Q: The target is a DUF503 domain-containing protein, and the binder is a nanobody. Here are the two sequences, each numbered sequentially from 1.
Target: MFELIIKAIEVQLFIFNAYSLKDKRSVVRSLIEKIKNRFNVSICETDNLSLWNKATIAIACVSNAAAHCDQIMDKVINFIDGDDRVEVTNISTIM
Starting nanobody: QVQLVESGGGLVQAGGSLRLSCAASGFTGEIILTAWYRQAPGKEREWVAAIQSEGGSTKYADSVKGRFTISRDNAKNTVYLQMNSLKPEDTAVYYCYVIAPDNYWGQGTQVTVSA

Co-folded model of the target and the binder:
Amino acid sequence: MFELIIKAIEVQLFIFNAYSLKDKRSVVRSLIEKIKNRFNVSICETDNLSLWNKATIAIACVSNAAAHCDQIMDKVINFIDGDDRVEVTNISTIM
Amino acid sequence: QVQLVESGGGLVQAGGSLRLSCAASGFTGEIILTAWYRQAPGKEREWVAAIQSEGGSTKYADSVKGRFTISRDNAKNTVYLQMNSLKPEDTAVYYCYVIAPDNYWGQGTQVTVSA
């Protein structure tokens, strides 16, 4: 039997030193590229709050094992936590 | 109704110390993050330090690492910035900033470091 597991989370970020939407997008694009290079996930920015210092990114993992997706998501969150340019302010499960 | 009250600013000689306080009251939502920003004349407002309410995780700008310490007293709903080994370059208006979930700024407190 074949099992398809798809998990997705939404991560809200605060960007400490952004003066404009351009500054915020530069940080967010940099972070997304670093995650793509290190982890087998799909990722994009999904929402811009009205404030220039906040961003929302969605992250998805596909596997035949739920534990594998959970491990990847934990590693991605830890990687984001290690970035001094941003702070994780909320994590939500999408699916 | 929501109030952020900064205090502890003043004039100090280089190498000295100051402790800033940010007392928060009147919030209906949960405070998520408290941060200090500063703005010197003619410069952009810049981030200094932040503390998460949950877990107490802290982060610092490179220019203040090892000299400044952010902390929180949950019983008083107050966040502190201990500033040691002060330099003239630290001269600025220091602002308290809170996410809860809306964004709130304090009025600022002046810190002046003389050579």
Structures and outcomes alike are computed: a structure prediction model's interface score, not a laboratory assay, decides how each variant ranks. Take the starting design as the baseline. The first variant carries N103T, in CDR3. How does it fare?

A: It ranks far worse than the baseline, which stays as it is. In the baseline, the binder's N103 only grazes K54 of the target. With T103 the model finds no docking it trusts, so no new contact can be read. Threonine lacks asparagine's amide, but losing so slight a contact hardly accounts for so large a drop, and the contacts leave the result unexplained.

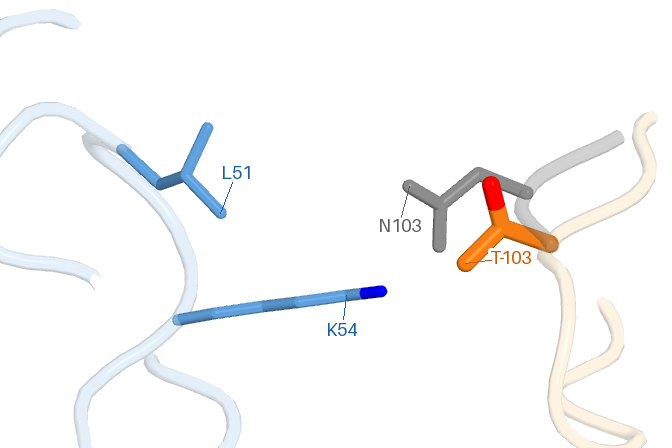
N103T in close-up, with the old side chain gray, the new one orange, and target residues L51 and K54 blue. Only one of the repeated predictions is pictured each time, with dashes for its possible hydrogen bonds; only those that persist from model to model count as bonds in the text.

Q: The next variant makes two replacements in CDR2, A50M and Q52V. What do they do together?

A: The pair is far inferior by the score, and neither replacement is kept. In the baseline, the binder's small A50 rests against target F16. Its Q52 hydrogen-bonds to the side chain of target E87 and to the backbone of V88. The variant has no reliable docked position. Valine cannot make side-chain hydrogen bonds, which probably hurts beside E87, but methionine's added bulk at 50 may matter as much. The pair doesn't separate them.

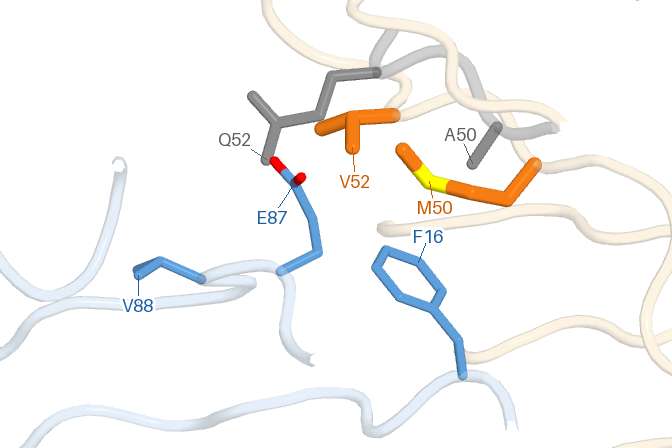
A50M and Q52V in close-up, with target residues F16, E87 and V88.

Q: Now L33K in CDR1 together with I99V in CDR3, on the same baseline?

A: This variant is predicted to bind much more weakly, so the baseline holds. L33 lies against target F14 and E87, and I99 also touches F14. Lysine could in principle attract the acidic E87, yet it also brings a charge up to the greasy F14, a likely cost. Valine is merely a shorter hydrophobic side chain. The model offers no trustworthy pose, and the blame can't be divided.

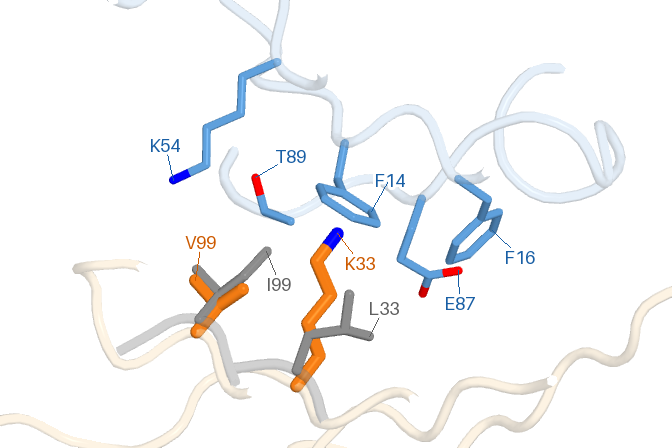
L33K and I99V laid onto the earlier design's pose, near target residues F14, F16, K54, E87 and T89.

Q: What about K59R in CDR2 with Y97I in CDR3?

A: It ranks far worse, and both replacements are dropped. The binder's K59 is a busy residue: it forms a salt bridge with target E87, hydrogen-bonds to the backbone of D81, D83 and V86, and lies against F16. Y97 covers F14. Arginine keeps the positive charge but is larger, while isoleucine gives up the aromatic ring facing F14. Either change could be the damaging one, and the variant's pose is too uncertain to tell.

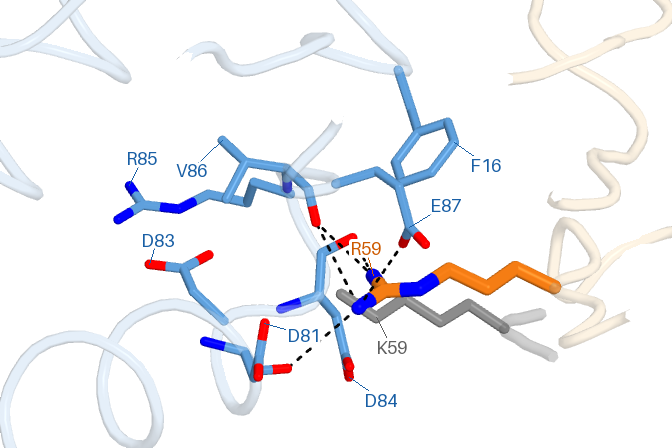
K59R in close-up, with target residues F16, D81, D83, D84, R85, V86 and E87.

Q: A single replacement next: I32Y, in CDR1.

A: By the score it is far inferior to the baseline, which is unchanged. I32 sits against target T89 and has no other listed contact. Tyrosine is much bulkier, and it may not fit in the space isoleucine fills. That is only an inference, since the prediction settles on no dependable arrangement for the variant.

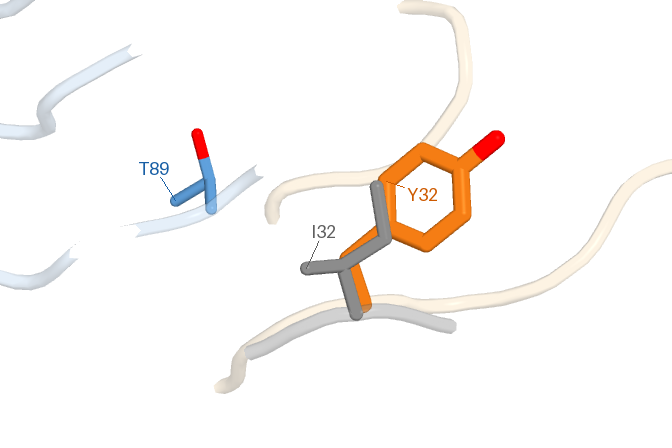
I32Y in close-up, beside target residue T89.

Q: Consider two CDR3 replacements at once, Y97D and I99F.

A: The variant ranks far worse and goes no further. Both original side chains lie against target F14. Aspartate puts a negative charge where an aromatic ring had been, a poor match for a hydrophobic neighbor and a plausible source of trouble. Phenylalanine at 99 stays hydrophobic but is larger than isoleucine. With no confident docking and no variant separating the two, their shares remain unknown.

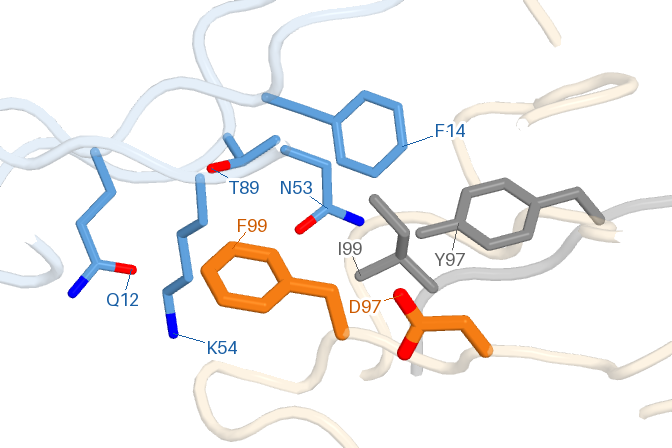
Y97D and I99F in close-up, with target residues Q12, F14, N53, K54 and T89.

Q: Back to position 32, this time with histidine: I32H.

A: It is predicted to bind much more weakly than the baseline, so I32 stays. The contact at stake is again the one with target T89. Histidine is both more polar and longer than isoleucine, and either property might disturb the fit. The model doesn't place this variant reliably, so the cause can't be seen directly.

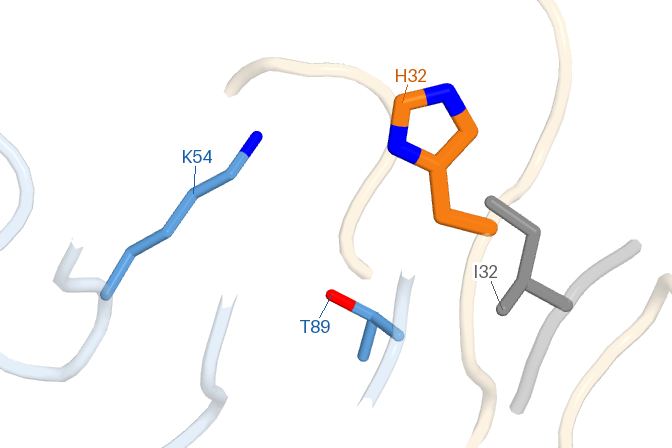
I32H in close-up, with target residues K54 and T89.

Q: And I32M, which keeps the position hydrophobic?

A: This variant also ranks far worse, and the baseline stands. Methionine shares isoleucine's hydrophobic character, so lost greasiness can't be the explanation here. Its side chain is longer and unbranched, which suggests that shape matters next to target T89. Once more there is no credible pose in which to check that idea.

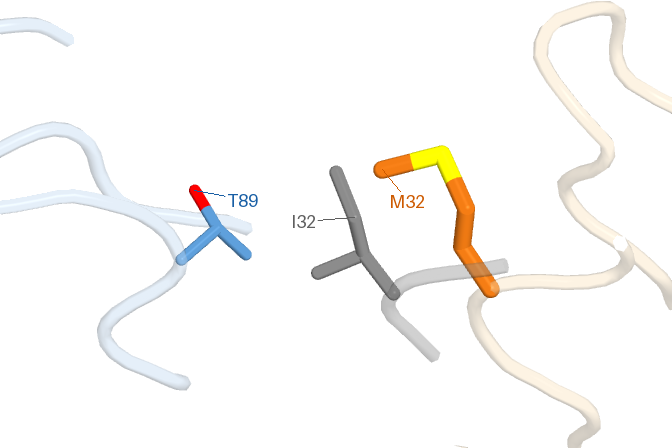
I32M in close-up, beside target residue T89.

Q: At position 33, try tryptophan alone: L33W.

A: The score puts it far below the baseline, and L33 is retained. Leucine at this CDR1 position touches target F14 and E87. Tryptophan is aromatic and could suit F14 in principle, but it is far larger than leucine, so crowding is a reasonable suspicion. The prediction gives no firm docking to confirm it.

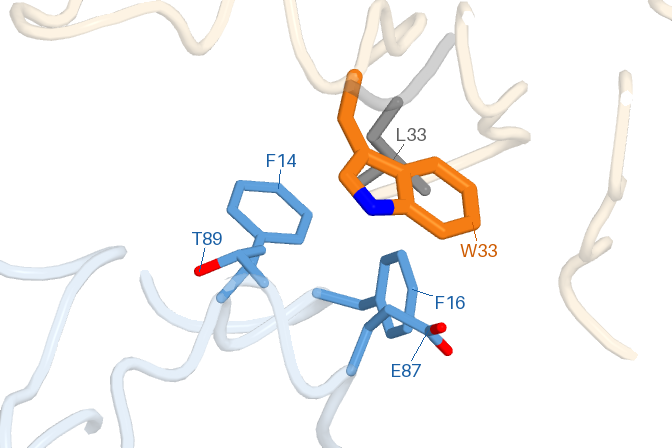
L33W in close-up, with target residues F14, F16, E87 and T89.

Q: What if position 33 takes phenylalanine while K59 becomes histidine: L33F with K59H?

A: Together they rank far worse, and neither is carried forward. Phenylalanine is a smaller aromatic than tryptophan and chemically reasonable beside target F14. Histidine, shorter than lysine and often uncharged, is less suited to K59's salt bridge with E87 and its hydrogen bonds to the backbone of D81, D83 and V86. That makes K59H the likelier culprit, though the pair can't prove it and the pose is unresolved.

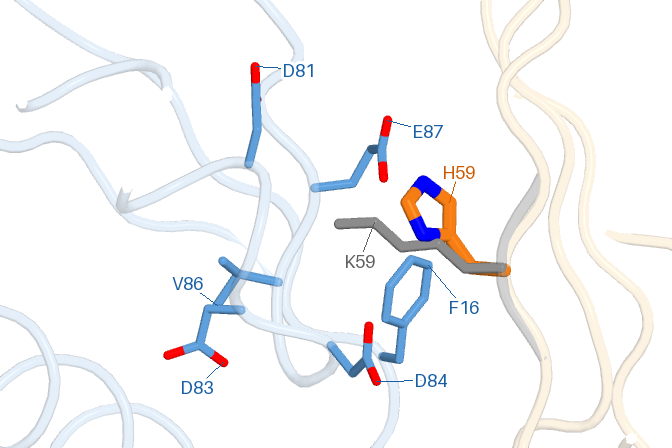
K59H laid onto the earlier design's pose, near target residues F16, D81, D83, D84, V86 and E87.

Q: Next comes A100S, a small replacement in CDR3.

A: It ranks about level with the baseline, which is kept. Neither A100 nor S100 has a steady contact with the target. Serine adds only a small polar group, and with nothing from the target close by, a negligible effect is what one would expect.

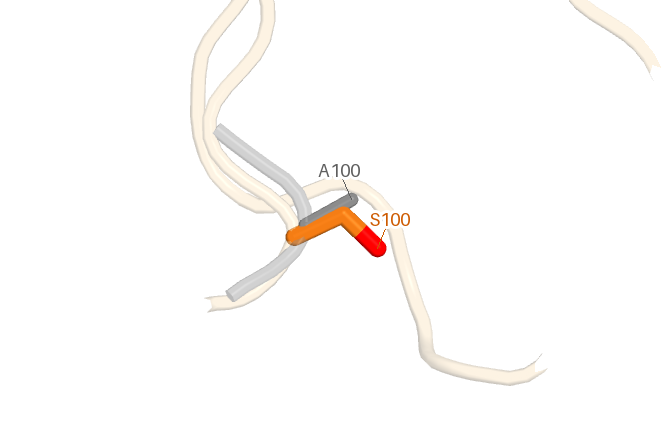
A100S in close-up, where no target residue is near enough to be drawn.

Q: How about L33P in CDR1 with Y97F in CDR3?

A: The variant ranks worse, and both replacements are set aside. L33 meets target F14 and E87, and Y97 meets F14. Phenylalanine keeps tyrosine's ring and loses only the hydroxyl, whereas proline restricts the backbone and offers a quite different side chain. Proline therefore looks the more disruptive of the two, but this is an inference from a pair whose docking the model can't settle.

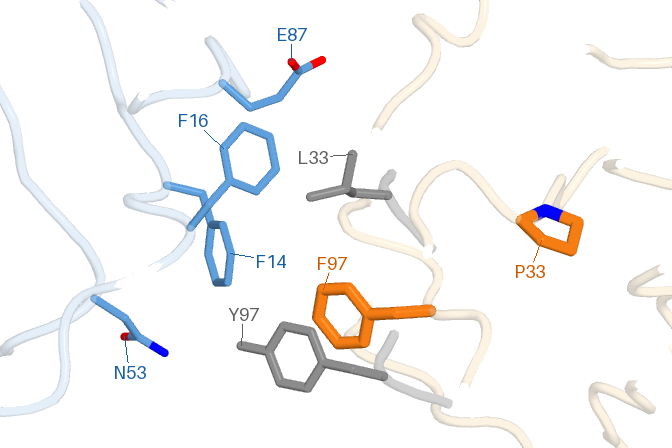
L33P and Y97F in close-up, with target residues F14, F16, N53 and E87.

Q: Then K59W in CDR2 with I99V in CDR3?

A: It is far inferior by the score, leaving the baseline as it was. Tryptophan might seem a partner for target F16, but it has no positive charge to offer E87, so K59's salt bridge can't be kept. That loss probably weighs heavily. I99V, which trims a side chain touching F14, may contribute too, and no reliable pose exists to apportion the effect.

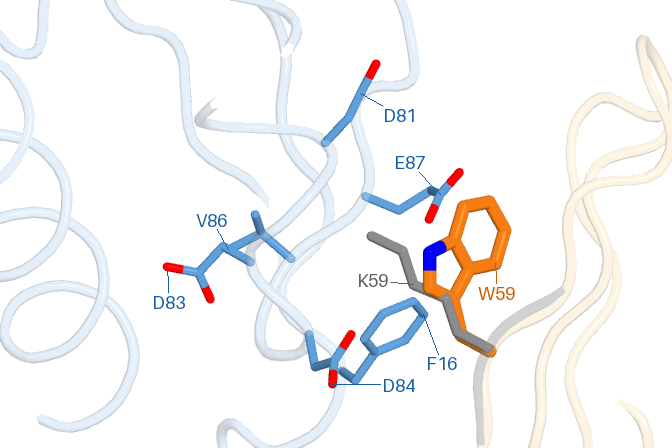
K59W laid onto the earlier design's pose, near target residues F16, D81, D83, D84, V86 and E87.

Q: Two acidic replacements in CDR3 now: P101D and N103D.

A: The variant ranks about the same as the baseline and isn't adopted. P101 and N103 both graze target K54 in the baseline. D103 now forms a salt bridge with K54, while D101 has no steady contact. Elsewhere, the binder's own D62 comes near target D84, a pairing of like charges. That repulsion may offset the new salt bridge, which would fit a level result.

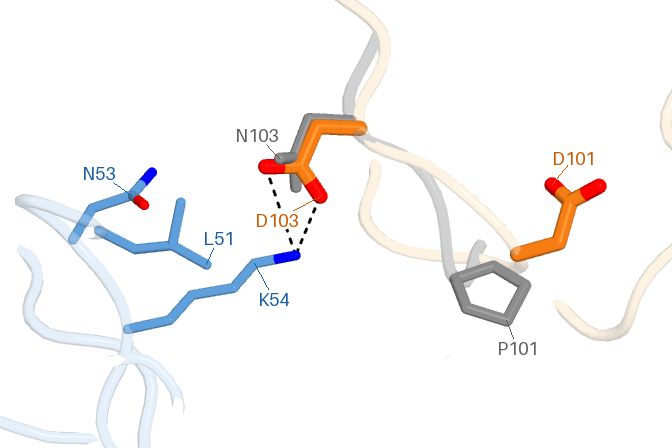
P101D and N103D in close-up, with target residues L51, N53 and K54.

Q: Combine phenylalanine at two positions: L33F and Y97F.

A: This variant is superior by the score and becomes the new baseline, so F33 and F97 are both carried forward. F33 keeps the contacts with target F14 and E87 and adds F16, while F97 still covers F14. K59 shifts as well, losing its contact with F16 and gaining one with D84. More aromatic surface against F14 and F16 plausibly helps, but the credit belongs to the pair.

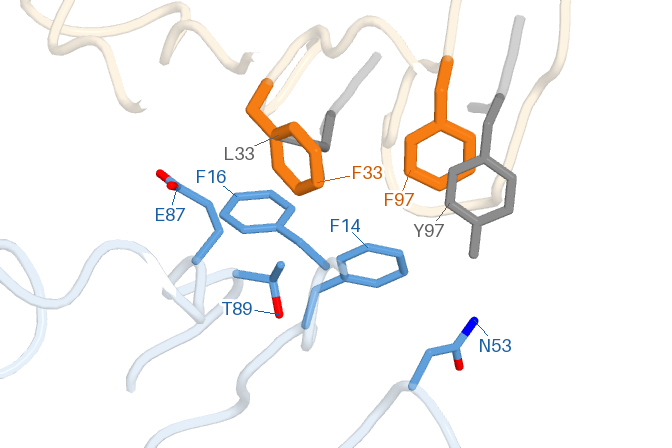
L33F and Y97F in close-up, with target residues F14, F16, N53, E87 and T89.

Q: On that new baseline, what does I99H do in CDR3?

A: It is predicted to bind more tightly, and H99 joins the baseline. I99 touches only target F14, whereas H99 reaches both F14 and T89. Histidine has an aromatic ring with polar atoms, so it can plausibly suit a hydrophobic and a polar neighbor at once. As the only change, this replacement earns the gain itself.

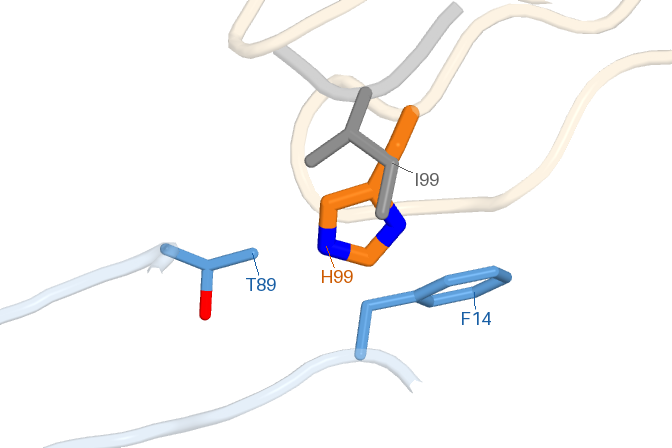
I99H in close-up, with target residues F14 and T89.

Q: Now I32N in CDR1 with Q52N in CDR2?

A: The pair ranks about level, so I32 and Q52 remain in the baseline. N32 merely brushes target T89. N52 just reaches E87, and Q52's hydrogen bonds to E87 and to the backbone of V88 are gone. K59, meanwhile, regains contact with F16. That gain might compensate for the weaker contacts, but the contacts alone don't fully explain why the score holds.

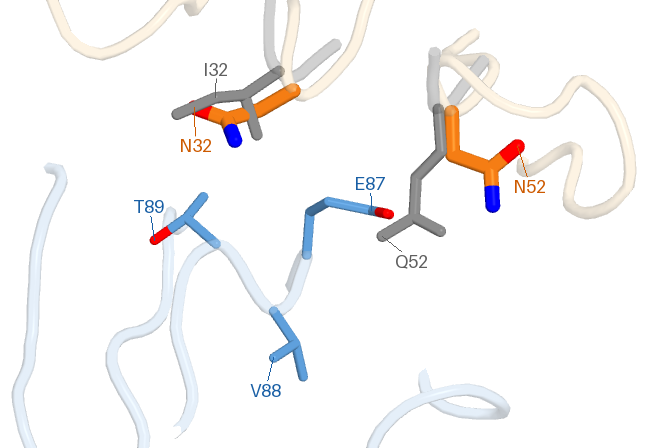
I32N and Q52N in close-up, with target residues E87, V88 and T89.

Q: What about A50G in CDR2 together with F97Y, which restores tyrosine in CDR3?

A: It ranks worse, and the baseline keeps A50 and F97. G50 no longer has a steady contact with target F16, as glycine has no side chain to offer. Y97 still lies against F14, so that contact survives. Q52 also loses its hydrogen bond to the backbone of V88. The missing contact at F16 is a likely factor, though the tyrosine could also have a cost.

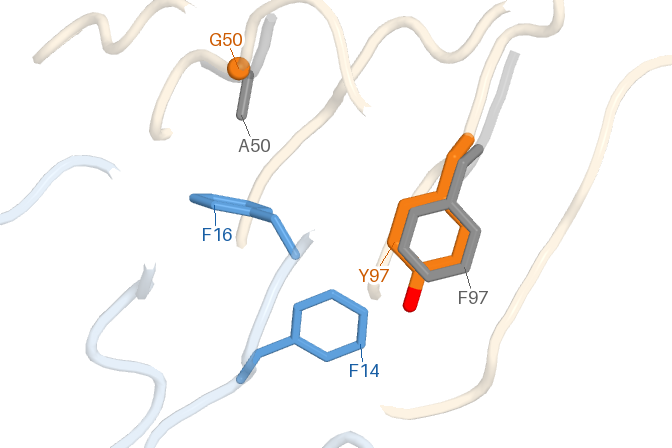
A50G and F97Y in close-up, with target residues F14 and F16.

Q: And Q52R with G55N, both in CDR2?

A: The variant ranks better than the baseline and replaces it, with R52 and N55 both retained. R52 exchanges Q52's hydrogen bond to target E87 for a salt bridge and keeps the one to the backbone of V88. N55, like G55, has no steady contact with the target. F33 loses its touch on T89. The opposite charges of R52 and E87 offer a sensible reason for the gain, but G55N was never tested apart.

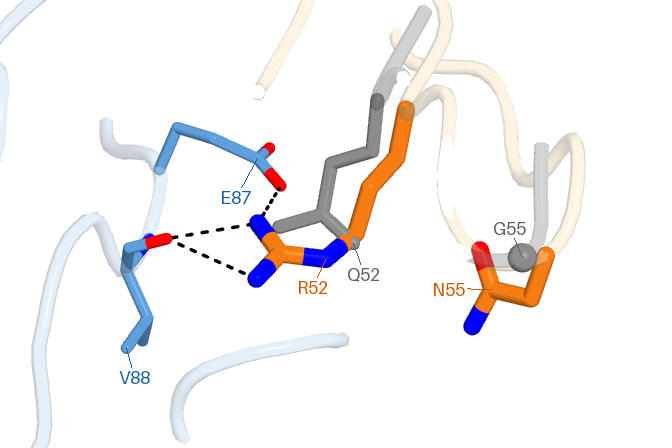
Q52R and G55N in close-up, with target residues E87 and V88.

Q: Which design ends up best, and how does it compare with the start?

A: The last variant is the best overall. It carries L33F, Q52R, G55N, Y97F and I99H, and it ranks far better than the starting design, with a docking the model is confident about. Whether it binds in reality is unknown.
Final nanobody: QVQLVESGGGLVQAGGSLRLSCAASGFTGEIIFTAWYRQAPGKEREWVAAIRSENGSTKYADSVKGRFTISRDNAKNTVYLQMNSLKPEDTAVYYCFVHAPDNYWGQGTQVTVSA

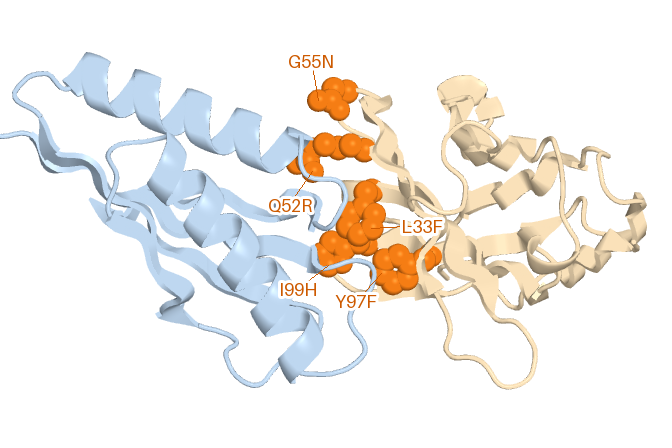
The whole final complex, with the target pale blue, the binder pale orange, and the side chains that differ from the start shown as orange spheres.

Q: What, then, does this target want from a binder?

A: The predictions favor a binder that covers the target's F14 and F16 with well-sized aromatic side chains and meets its acidic stretch, D81 to E87, with positive charge.

For the hydrophobic part, phenylalanine at binder positions 33 and 97 is the favored pairing. Tryptophan at 33 fails on its own, so bigger is not better there. Lysine and proline at 33, and aspartate and isoleucine at 97, appear only in losing pairs, so the case against each is suggestive. A50 looks best left small but not absent: methionine and glycine both come with losses, though never alone. At 99, histidine is the clearest gain, because it was tested by itself.

For the acidic part, K59 is worth keeping. It bridges E87 and hydrogen-bonds to the backbone of D81, D83 and V86. Arginine, histidine and tryptophan there all rank far worse, though each had a companion change. At 52, arginine's salt bridge with E87 is favored, with the same reservation about G55N. Valine fares badly in its pair, while asparagine holds level in another. The framework's K65 also pairs with D84 but was never varied.

I32 rewards caution. Tyrosine, histidine and methionine each fail alone beside T89, while the shorter asparagine is tolerated alongside Q52N on a later baseline. Longer side chains may be the problem.

The outer part of CDR3 matters less predictably. A100S changes nothing, and the acidic pair at 101 and 103 is neutral, yet N103T alone ranks far worse for no visible reason. Few contacts, then, don't guarantee freedom to change a residue. The framework residues Y37, R45 and W47 also touch the F16 to Y19 loop; they were never tested, so the prudent course is to leave them alone.